# A nanobody interface on an SCP domain-containing protein

The binder, a nanobody, covered a surface made mostly of loops on an SCP domain-containing protein from Dothideomycetes. One loop presented a histidine among serines, another carried exposed glycines and led into a helical phenylalanine and methionine, and a third offered a threonine.

Target sequence: MATITITQEEFDALKANNDARAQKGLSQFYWDQDLARDAQNYANELASRNVLSHSSGTGQGENLFWGGGDRTLSEAVDAWLAEERDYHNEAIGEGNFMQYGHYTQCMWKSTVRMAVAKATASNGSTYIVGRYTPQGNWTGQRPY

Starting nanobody: EVQLVESGGGLVQAGGSLRLSCVASGIDLDRYMNAWYRQPPGNERDWVATISGSRTLYADSVKGRFTVSRDNAKNTLYLQMNSLEPEDTATYYCWDLEGDIWGQGTLVTVSS

The predicted pose of the binder on its target:
């Protein structure tokens, strides 16, 4: 194996985000192995605590997802992208940020790298963490 | 336990002022995005104001009358409400992004 490979599940998640970005004329994301490591570490932490909460102090953009049972990385990305229906050109922090904030990070123009990782909690549920650099969702700005 | 507790609501005449407080425990309100929302009777919850770092944003209906601020030493979010109007009558909620949690709300009633 080369030193940098991604699984089919990881590729499918990246492709889902990049297909949506292409529809808006945005540059594609590239997978980043350091982001993947950070995302996996945090997903493991969330799963062990059985809690869904954002990390702090990372300097990275972050999307979170929880689902009962075994969930896929692309399911999380699809759910984040589906928030487009609730996004009406708000500047970040206007209106109901939690209804559109995952979408705006996925579509952040200046973000160039991403990764997503998952971990299974003891009750069988799945925690999924997305990490993004440069960080998006700057208050008062728009994704595109 | 992570908790947000709003206070400072009450009955006030139109033109009056109130200051709402939201005390956080179990989390730090430092540089994360925090916001005030309100739910008028019989209506959906509406966004009022957001603070993140040094930036503040306001709904058009409250610009110039309301000020959001944060005292990190007291771990408290504030909403200063001036020139209150009957349309400001609502239950006011604070929200924190890190924990994605809401307080229980504090009722503000503005009489004409």
């Amino acid at each position: 194996m080369a030193t940098i490979t991604i699984t089919q599940e990881e590729f499918d998640a990246l492709k889902a985000n990049n297909d949506a970005r292409a529809q808006k004329g945005l540059s594609q994301f590239y997978w980043d192995q350091d982001l993947a490591r950070d995302a996996q570490n945090y997903a493991n932490e969330l799963a062990s605590r059985n809690v869904l909460s954002h990390s702090s102090g990372t300097g990275q953009g972050e999307n979170l997802f929880w689902g009962g049972g075994d969930r896929t990385l692309s399911e999380a990305v699809d759910a984040w992208l589906a928030e487009e229906r609730d996004y009406h050109n708000e500047a970040i922090g206007e209106g109901n940020f939690m209804q559109y904030g995952h979408y705006t990070q996925c579509m952040w123009k200046s973000t160039v790298r991403m990764a997503v990782a998952k971990a299974t909690a003891s009750n069988g549920s799945t925690y999924i963490v997305g990490r993004y650099t440069p960080q998006g969702n700057w208050t008062g700005q728009r994704p595109y | 336990e992570v908790q947000l507790v709003e206070s400072g609501g009450g009955l006030v005449q139109a033109g009056g002022s109130l200051r709402l407080s939201c005390v956080a425990s179990g989390i730090d309100l430092d540089r994360y995005m925090n916001a005030w929302y309100r739910q008028p009777p019989g209506n959906e919850r509406d966004w009022v104001a957001t603070i993140s770092g040094s930036r503040t944003l306001y709904a058009d209906s409250v610009k110039g009358r309301f000020t959001v601020s944060r005292d990190n030493a007291k771990n408290t979010l504030y909403l200063q409400m001036n020139s209150l109007e009957p349309e400001d009558t609502a239950t006011y909620y604070c929200w924190d992004l890190e924990g994605d949690i809401w307080g229980q709300g504090t009722l503000v009633t503005v009489s004409s």

Residues are numbered sequentially along each chain, not by an antibody scheme. All structures and binding effects described here were computed rather than measured, and may be mistaken.

## CDR1 and CDR2 against the target's loops

The first variant carried Y32W in CDR1, and the predicted effect was positive. The tyrosine had hydrogen-bonded to the target's S55 backbone and to S56, against which it also rested. Tryptophan kept the backbone bond and lay across target H54 and S55, while binder R31 and E98 gained packing on the same loop. The broader ring probably covered this loop better, and the variant became the current lead.

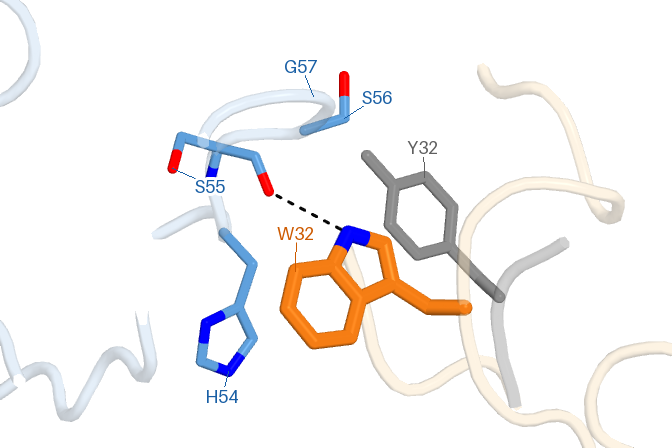
Y32W beside target H54, S55 and S56, with the old side chain gray, the new one orange and target residues blue. Throughout, dashed lines are the polar contacts of just the one model drawn; only those that persist from model to model count as bonds in the text.

R31N/L57F, spanning CDR1 and CDR2, was expected to hurt. The shorter asparagine lost the arginine's hydrogen bond and packing with target S56. Phenylalanine added target E94 to the leucine's contacts, but framework W47 lost its hold on target G93. Either replacement could have been responsible.

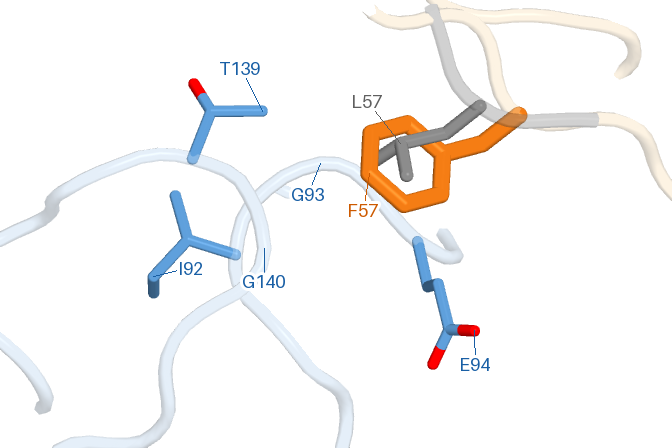
L57F near target G93, E94 and T139.

R55S in CDR2 was predicted to be very harmful. Arginine had lain against target T139 and bonded to its backbone, whereas with serine the nanobody could not be placed reliably. Serine may have been too small to cover the threonine.

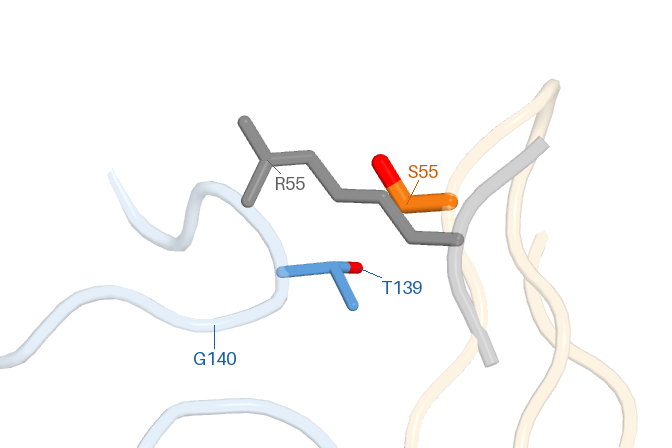
R55S beside target T139 and G140.

S52T/E98Q, in CDR2 and CDR3, was predicted to be helpful, and both replacements were carried forward. Threonine preserved the serine's hydrogen bond and packing with target T139. Glutamine kept the glutamate's contacts and added hydrogen bonds to the target's H54 backbone and S56. An amide can donate hydrogen bonds where a carboxylate cannot, which may explain the gain, although neither replacement was tested alone.

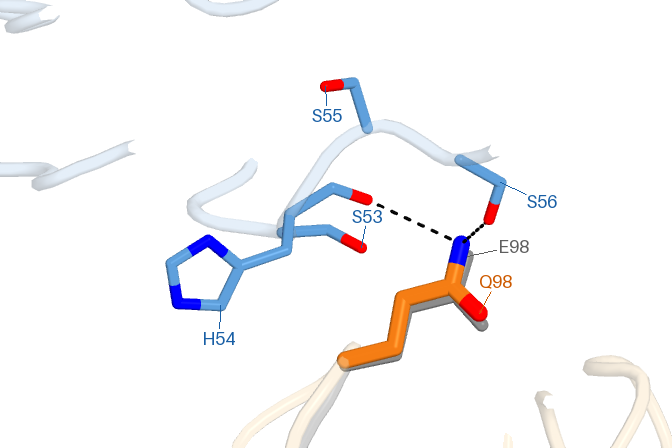
E98Q along target S53, H54, S55 and S56.

## The surface between target F97 and T139

For M33F in CDR1, the predicted effect was strongly negative. Methionine had fitted against target G93 and F97, and no dependable binding arrangement emerged with phenylalanine. A rigid ring perhaps could not occupy the space used by the flexible chain.

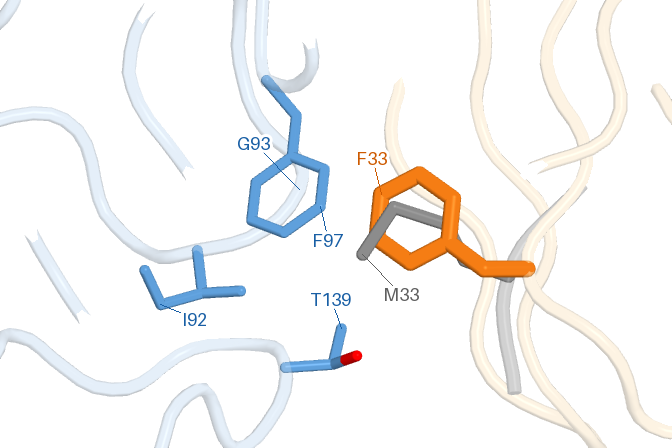
M33F among target I92, G93, F97 and T139.

R55V was expected to help and joined the current lead. Valine gave up the arginine's backbone hydrogen bond but still rested against target T139, and binder M33 gained contact with target I92. Given the result with serine, this suggested that nonpolar bulk mattered more here than charge or hydrogen bonding.

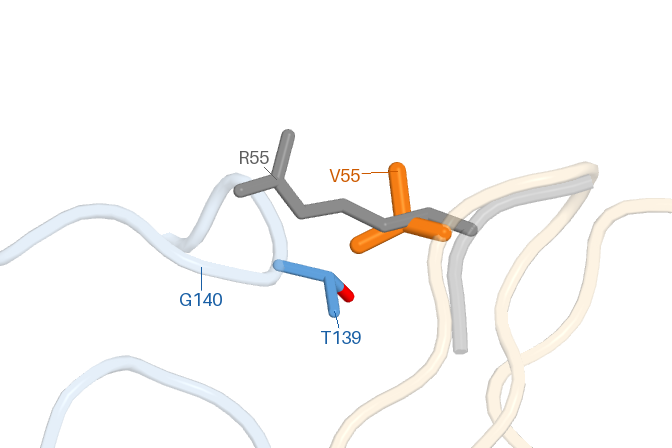
R55V next to target T139 and G140.

The predicted effect of W32G/T52S was negative. Glycine lost the tryptophan's contacts with target H54, S55 and S56, and binder Q98 no longer bonded to that S56. Serine engaged target T139 just as threonine had, so removal of the ring was the likelier cause, though it was not isolated.

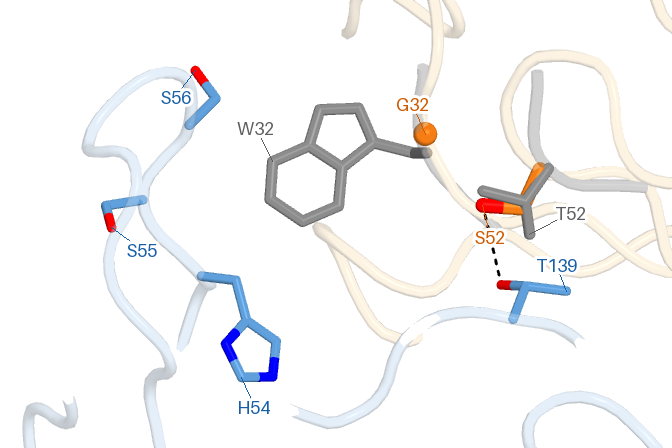
W32G/T52S with target H54, S55, S56 and T139.

V55A was expected to hurt considerably. Alanine still touched target T139, but binder M33 lost contact with target I92, and binder Q98 lost its bond to target S56. The valine's branches may have helped to seat the wider interface.

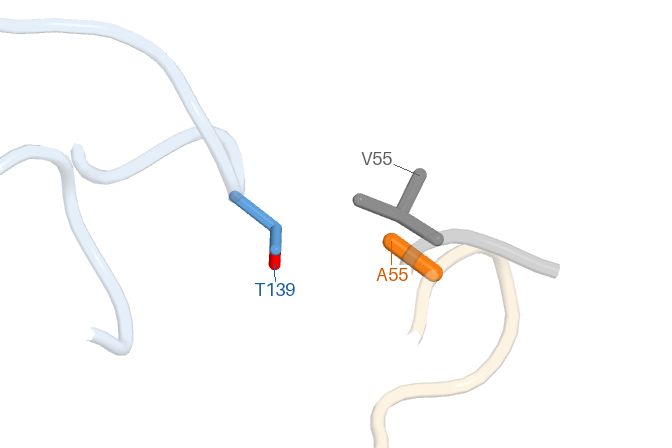
V55A facing target T139.

## The target's G93 loop and the flanking contacts

T50S/G99L, in CDR2 and CDR3, had a strongly negative predicted effect. Serine retained the threonine's packing and hydrogen bond at the target's G93 backbone. Leucine leaned on target S53, which glycine had only grazed, but the backbone of binder Q98 lost its bond to that serine amid other shifts. Either the missing methyl group or a less pliable CDR3 could have been costly.

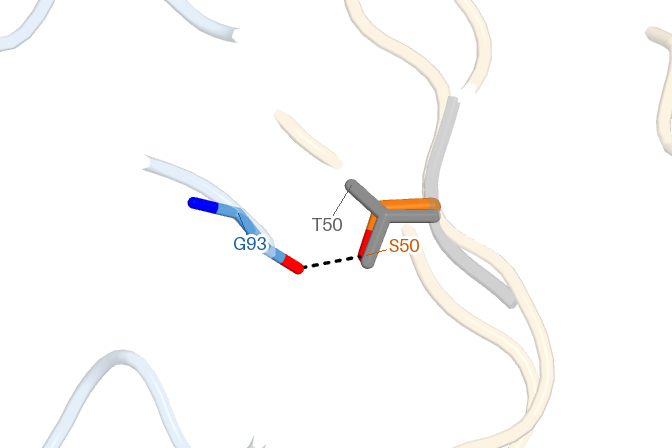
T50S beside target G93.

V55S was predicted to be very harmful. Serine stayed against target T139, binder W32 exchanged packing for a hydrogen bond at target S56, and binder W47 and L57 gained contacts. These changes did not explain so large a penalty, although it matched the other small side chains tried here.

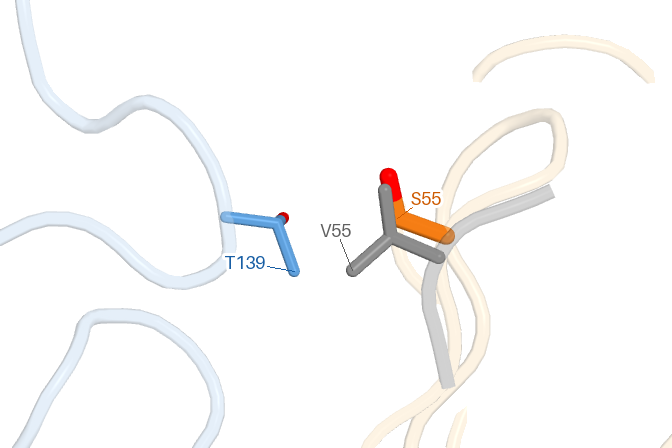
V55S facing target T139.

T50V/L97E, again in CDR2 and CDR3, was expected to hurt greatly, and the modelled complex was too uncertain to interpret. Valine lacked the hydroxyl with which threonine presumably bonded to the target's G93 backbone. Glutamate introduced a charge where leucine had nestled against the rings of target H54 and F97. Both were plausible liabilities.

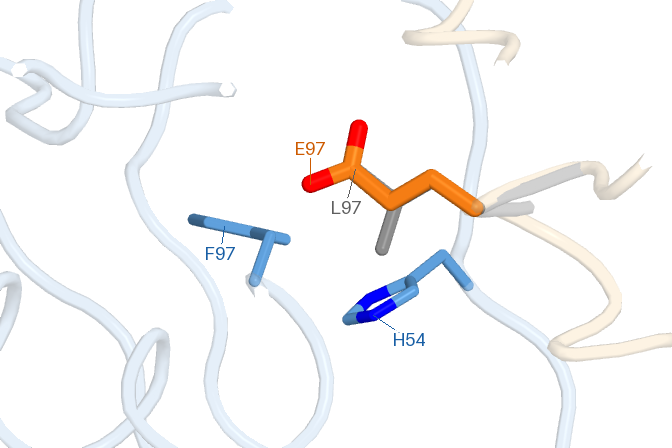
L97E near target H54 and F97, with the variant laid onto the earlier design's pose.

For L57V/Q98H, the predicted effect was strongly negative. Valine kept the leucine's contacts with target G93 and T139 and added E94. Histidine, however, only brushed target H54, and the hydrogen bonds that glutamine had made along that loop disappeared. This loss seemed the more probable cause, but the pair left the question open.

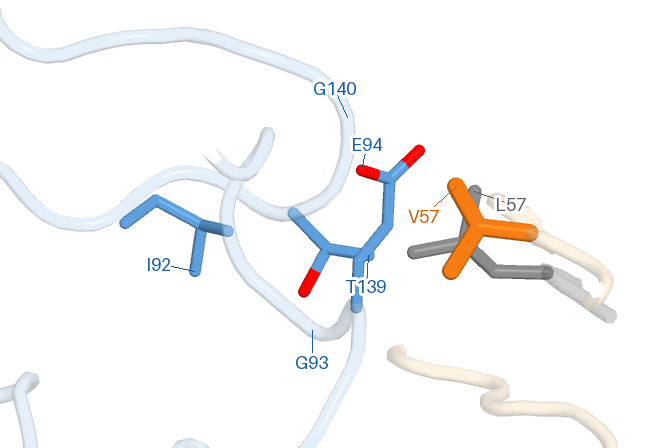
L57V among target G93, E94 and T139.

G99Y was predicted to be harmless but brought no clear benefit, so the current lead kept glycine. Tyrosine reached target V51 and S53, where glycine had merely skimmed the loop. Binder Q98 lost its backbone bond to target S53, and contacts around target M98 were rearranged, so gains and losses may have cancelled.

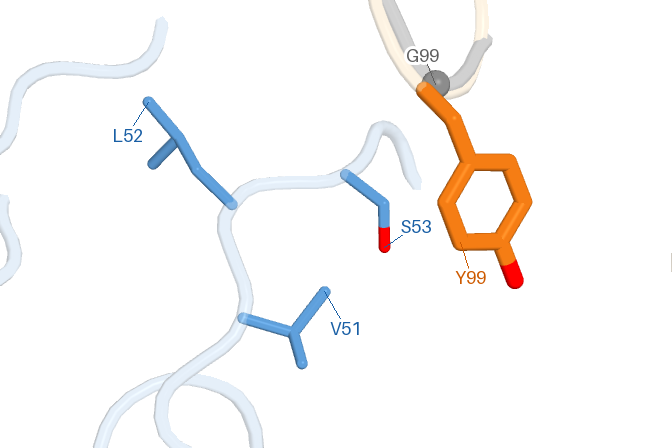
G99Y alongside target V51, L52 and S53.

## Packing around target G93, F97 and T139

M33F/V55A was expected to hurt severely. The original side chains had covered target I92, G93, F97 and T139, and the variant found no trustworthy placement. Each replacement had already been unfavorable alone, and shrinking one side chain evidently did not compensate for enlarging the other.

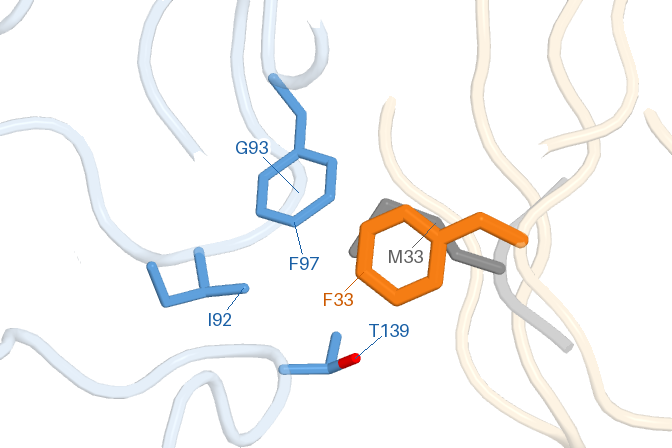
M33F near target I92, G93, F97 and T139.

T50V/G99T was predicted to be highly harmful, leaving the nanobody's position unresolved. Valine resembles threonine in shape but could not supply a side-chain hydrogen bond to target G93. That suggested a need for the hydroxyl, although a branched residue in place of binder G99, beside target L52 and S53, might also have strained CDR3.

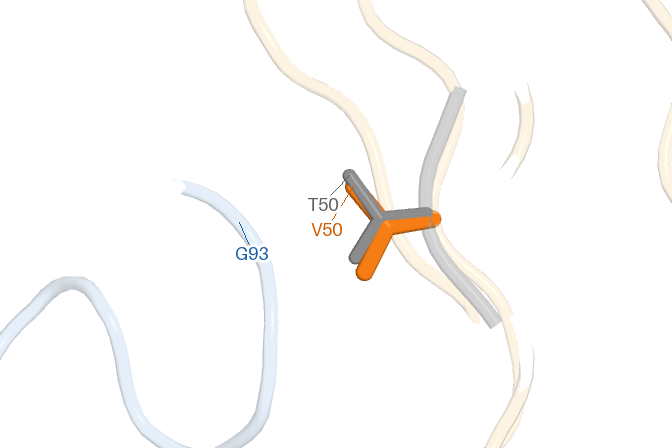
T50V beside target G93, with the variant superimposed on the earlier design's pose.

Within CDR2, T52Y/L57H had a large negative predicted effect. Threonine had bonded to target T139, and leucine had bridged that residue and target G93. Two rings may have crowded this patch, but there was no reliable complex in which to check.

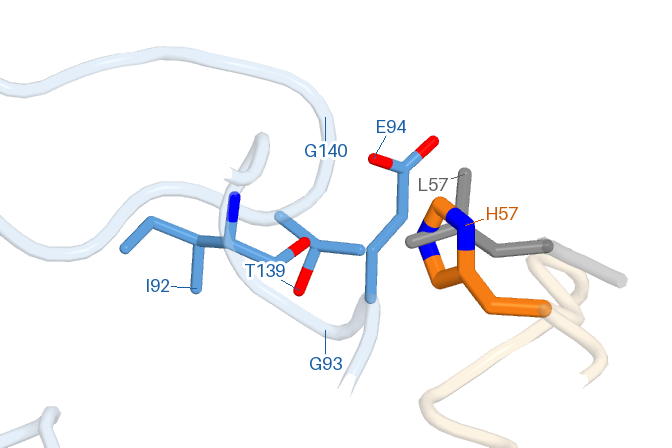
L57H near target G93, E94 and T139.

T50K/L57Y was expected to hurt badly. Both original residues had sat against target G93, and the variant yielded no convincing binding geometry. A glycine lets a partner approach the backbone closely, which probably left little room for a long charged chain together with a bulky ring.

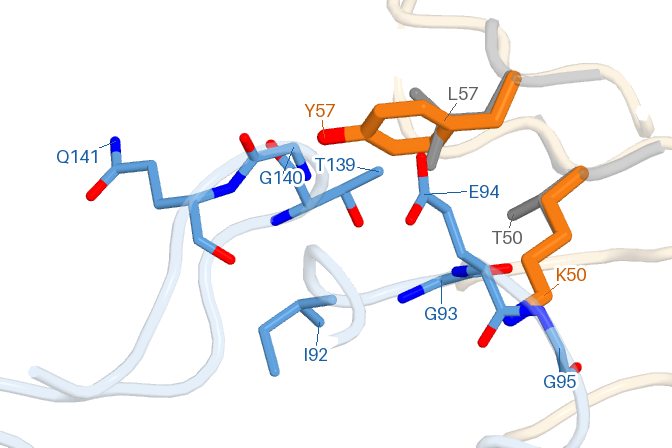
T50K/L57Y around target G93, E94 and T139, with the variant laid onto the earlier design's pose.

M33S/L97F was predicted to be very harmful. Binder M33 and L97 had both contacted target F97, and with them replaced the interface could not be modelled with confidence. Serine probably removed useful nonpolar surface, while the new ring may have fitted poorly beside target H54 and F97.

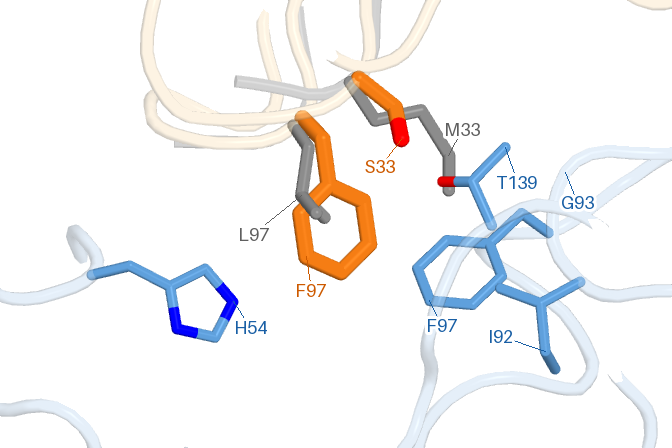
M33S/L97F near target H54, I92, G93 and F97, with the variant superimposed on the earlier design's pose.

## The interface as a whole

The best design combined Y32W/S52T/R55V/E98Q. Relative to the starting nanobody, the predicted effect was strongly positive, and the interface was modelled with confidence.

Final nanobody: EVQLVESGGGLVQAGGSLRLSCVASGIDLDRWMNAWYRQPPGNERDWVATITGSVTLYADSVKGRFTVSRDNAKNTLYLQMNSLEPEDTATYYCWDLQGDIWGQGTLVTVSS

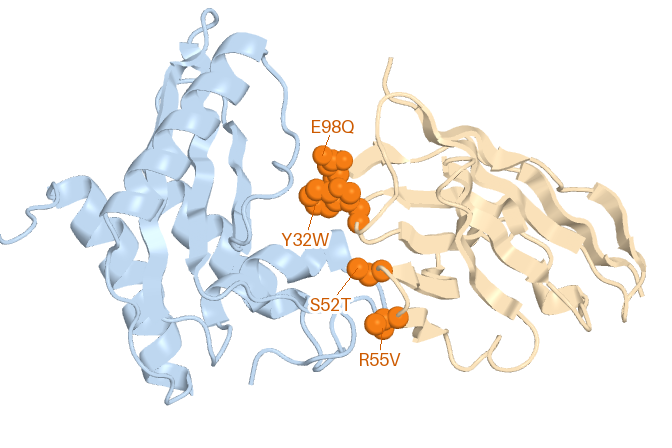
The whole final complex, with the target pale blue, the binder pale orange and side chains that differ from the start as orange spheres.

Along the target's S53 to S56 loop, the predictions favored a broad aromatic side chain at binder position 32 and a neutral, hydrogen-bonding amide at 98. Against target T139, they favored a compact, branched nonpolar residue at binder position 55, accompanied by a small hydroxyl-bearing residue at 52 and leucine at 57. The exposed backbone of target G93 and G95 was met by hydrogen bonds from binder T50, W47 and Y37. Binder M33 and L97 gave target F97 flexible nonpolar partners, while the aromatic binder residues Y37, W95 and W102, which were never varied, surrounded target M98.

The clearest things to avoid, on the evidence of single replacements, were alanine or serine at binder position 55 and phenylalanine at 33. Paired replacements argued more tentatively against stripping the ring from 32, crowding 52 and 57 with aromatics, or replacing T50, L97 or Q98. Overall, the predictions favored a close fit that preserved hydrogen bonds to the target's loop backbones, and added contacts alone did not ensure better predicted binding.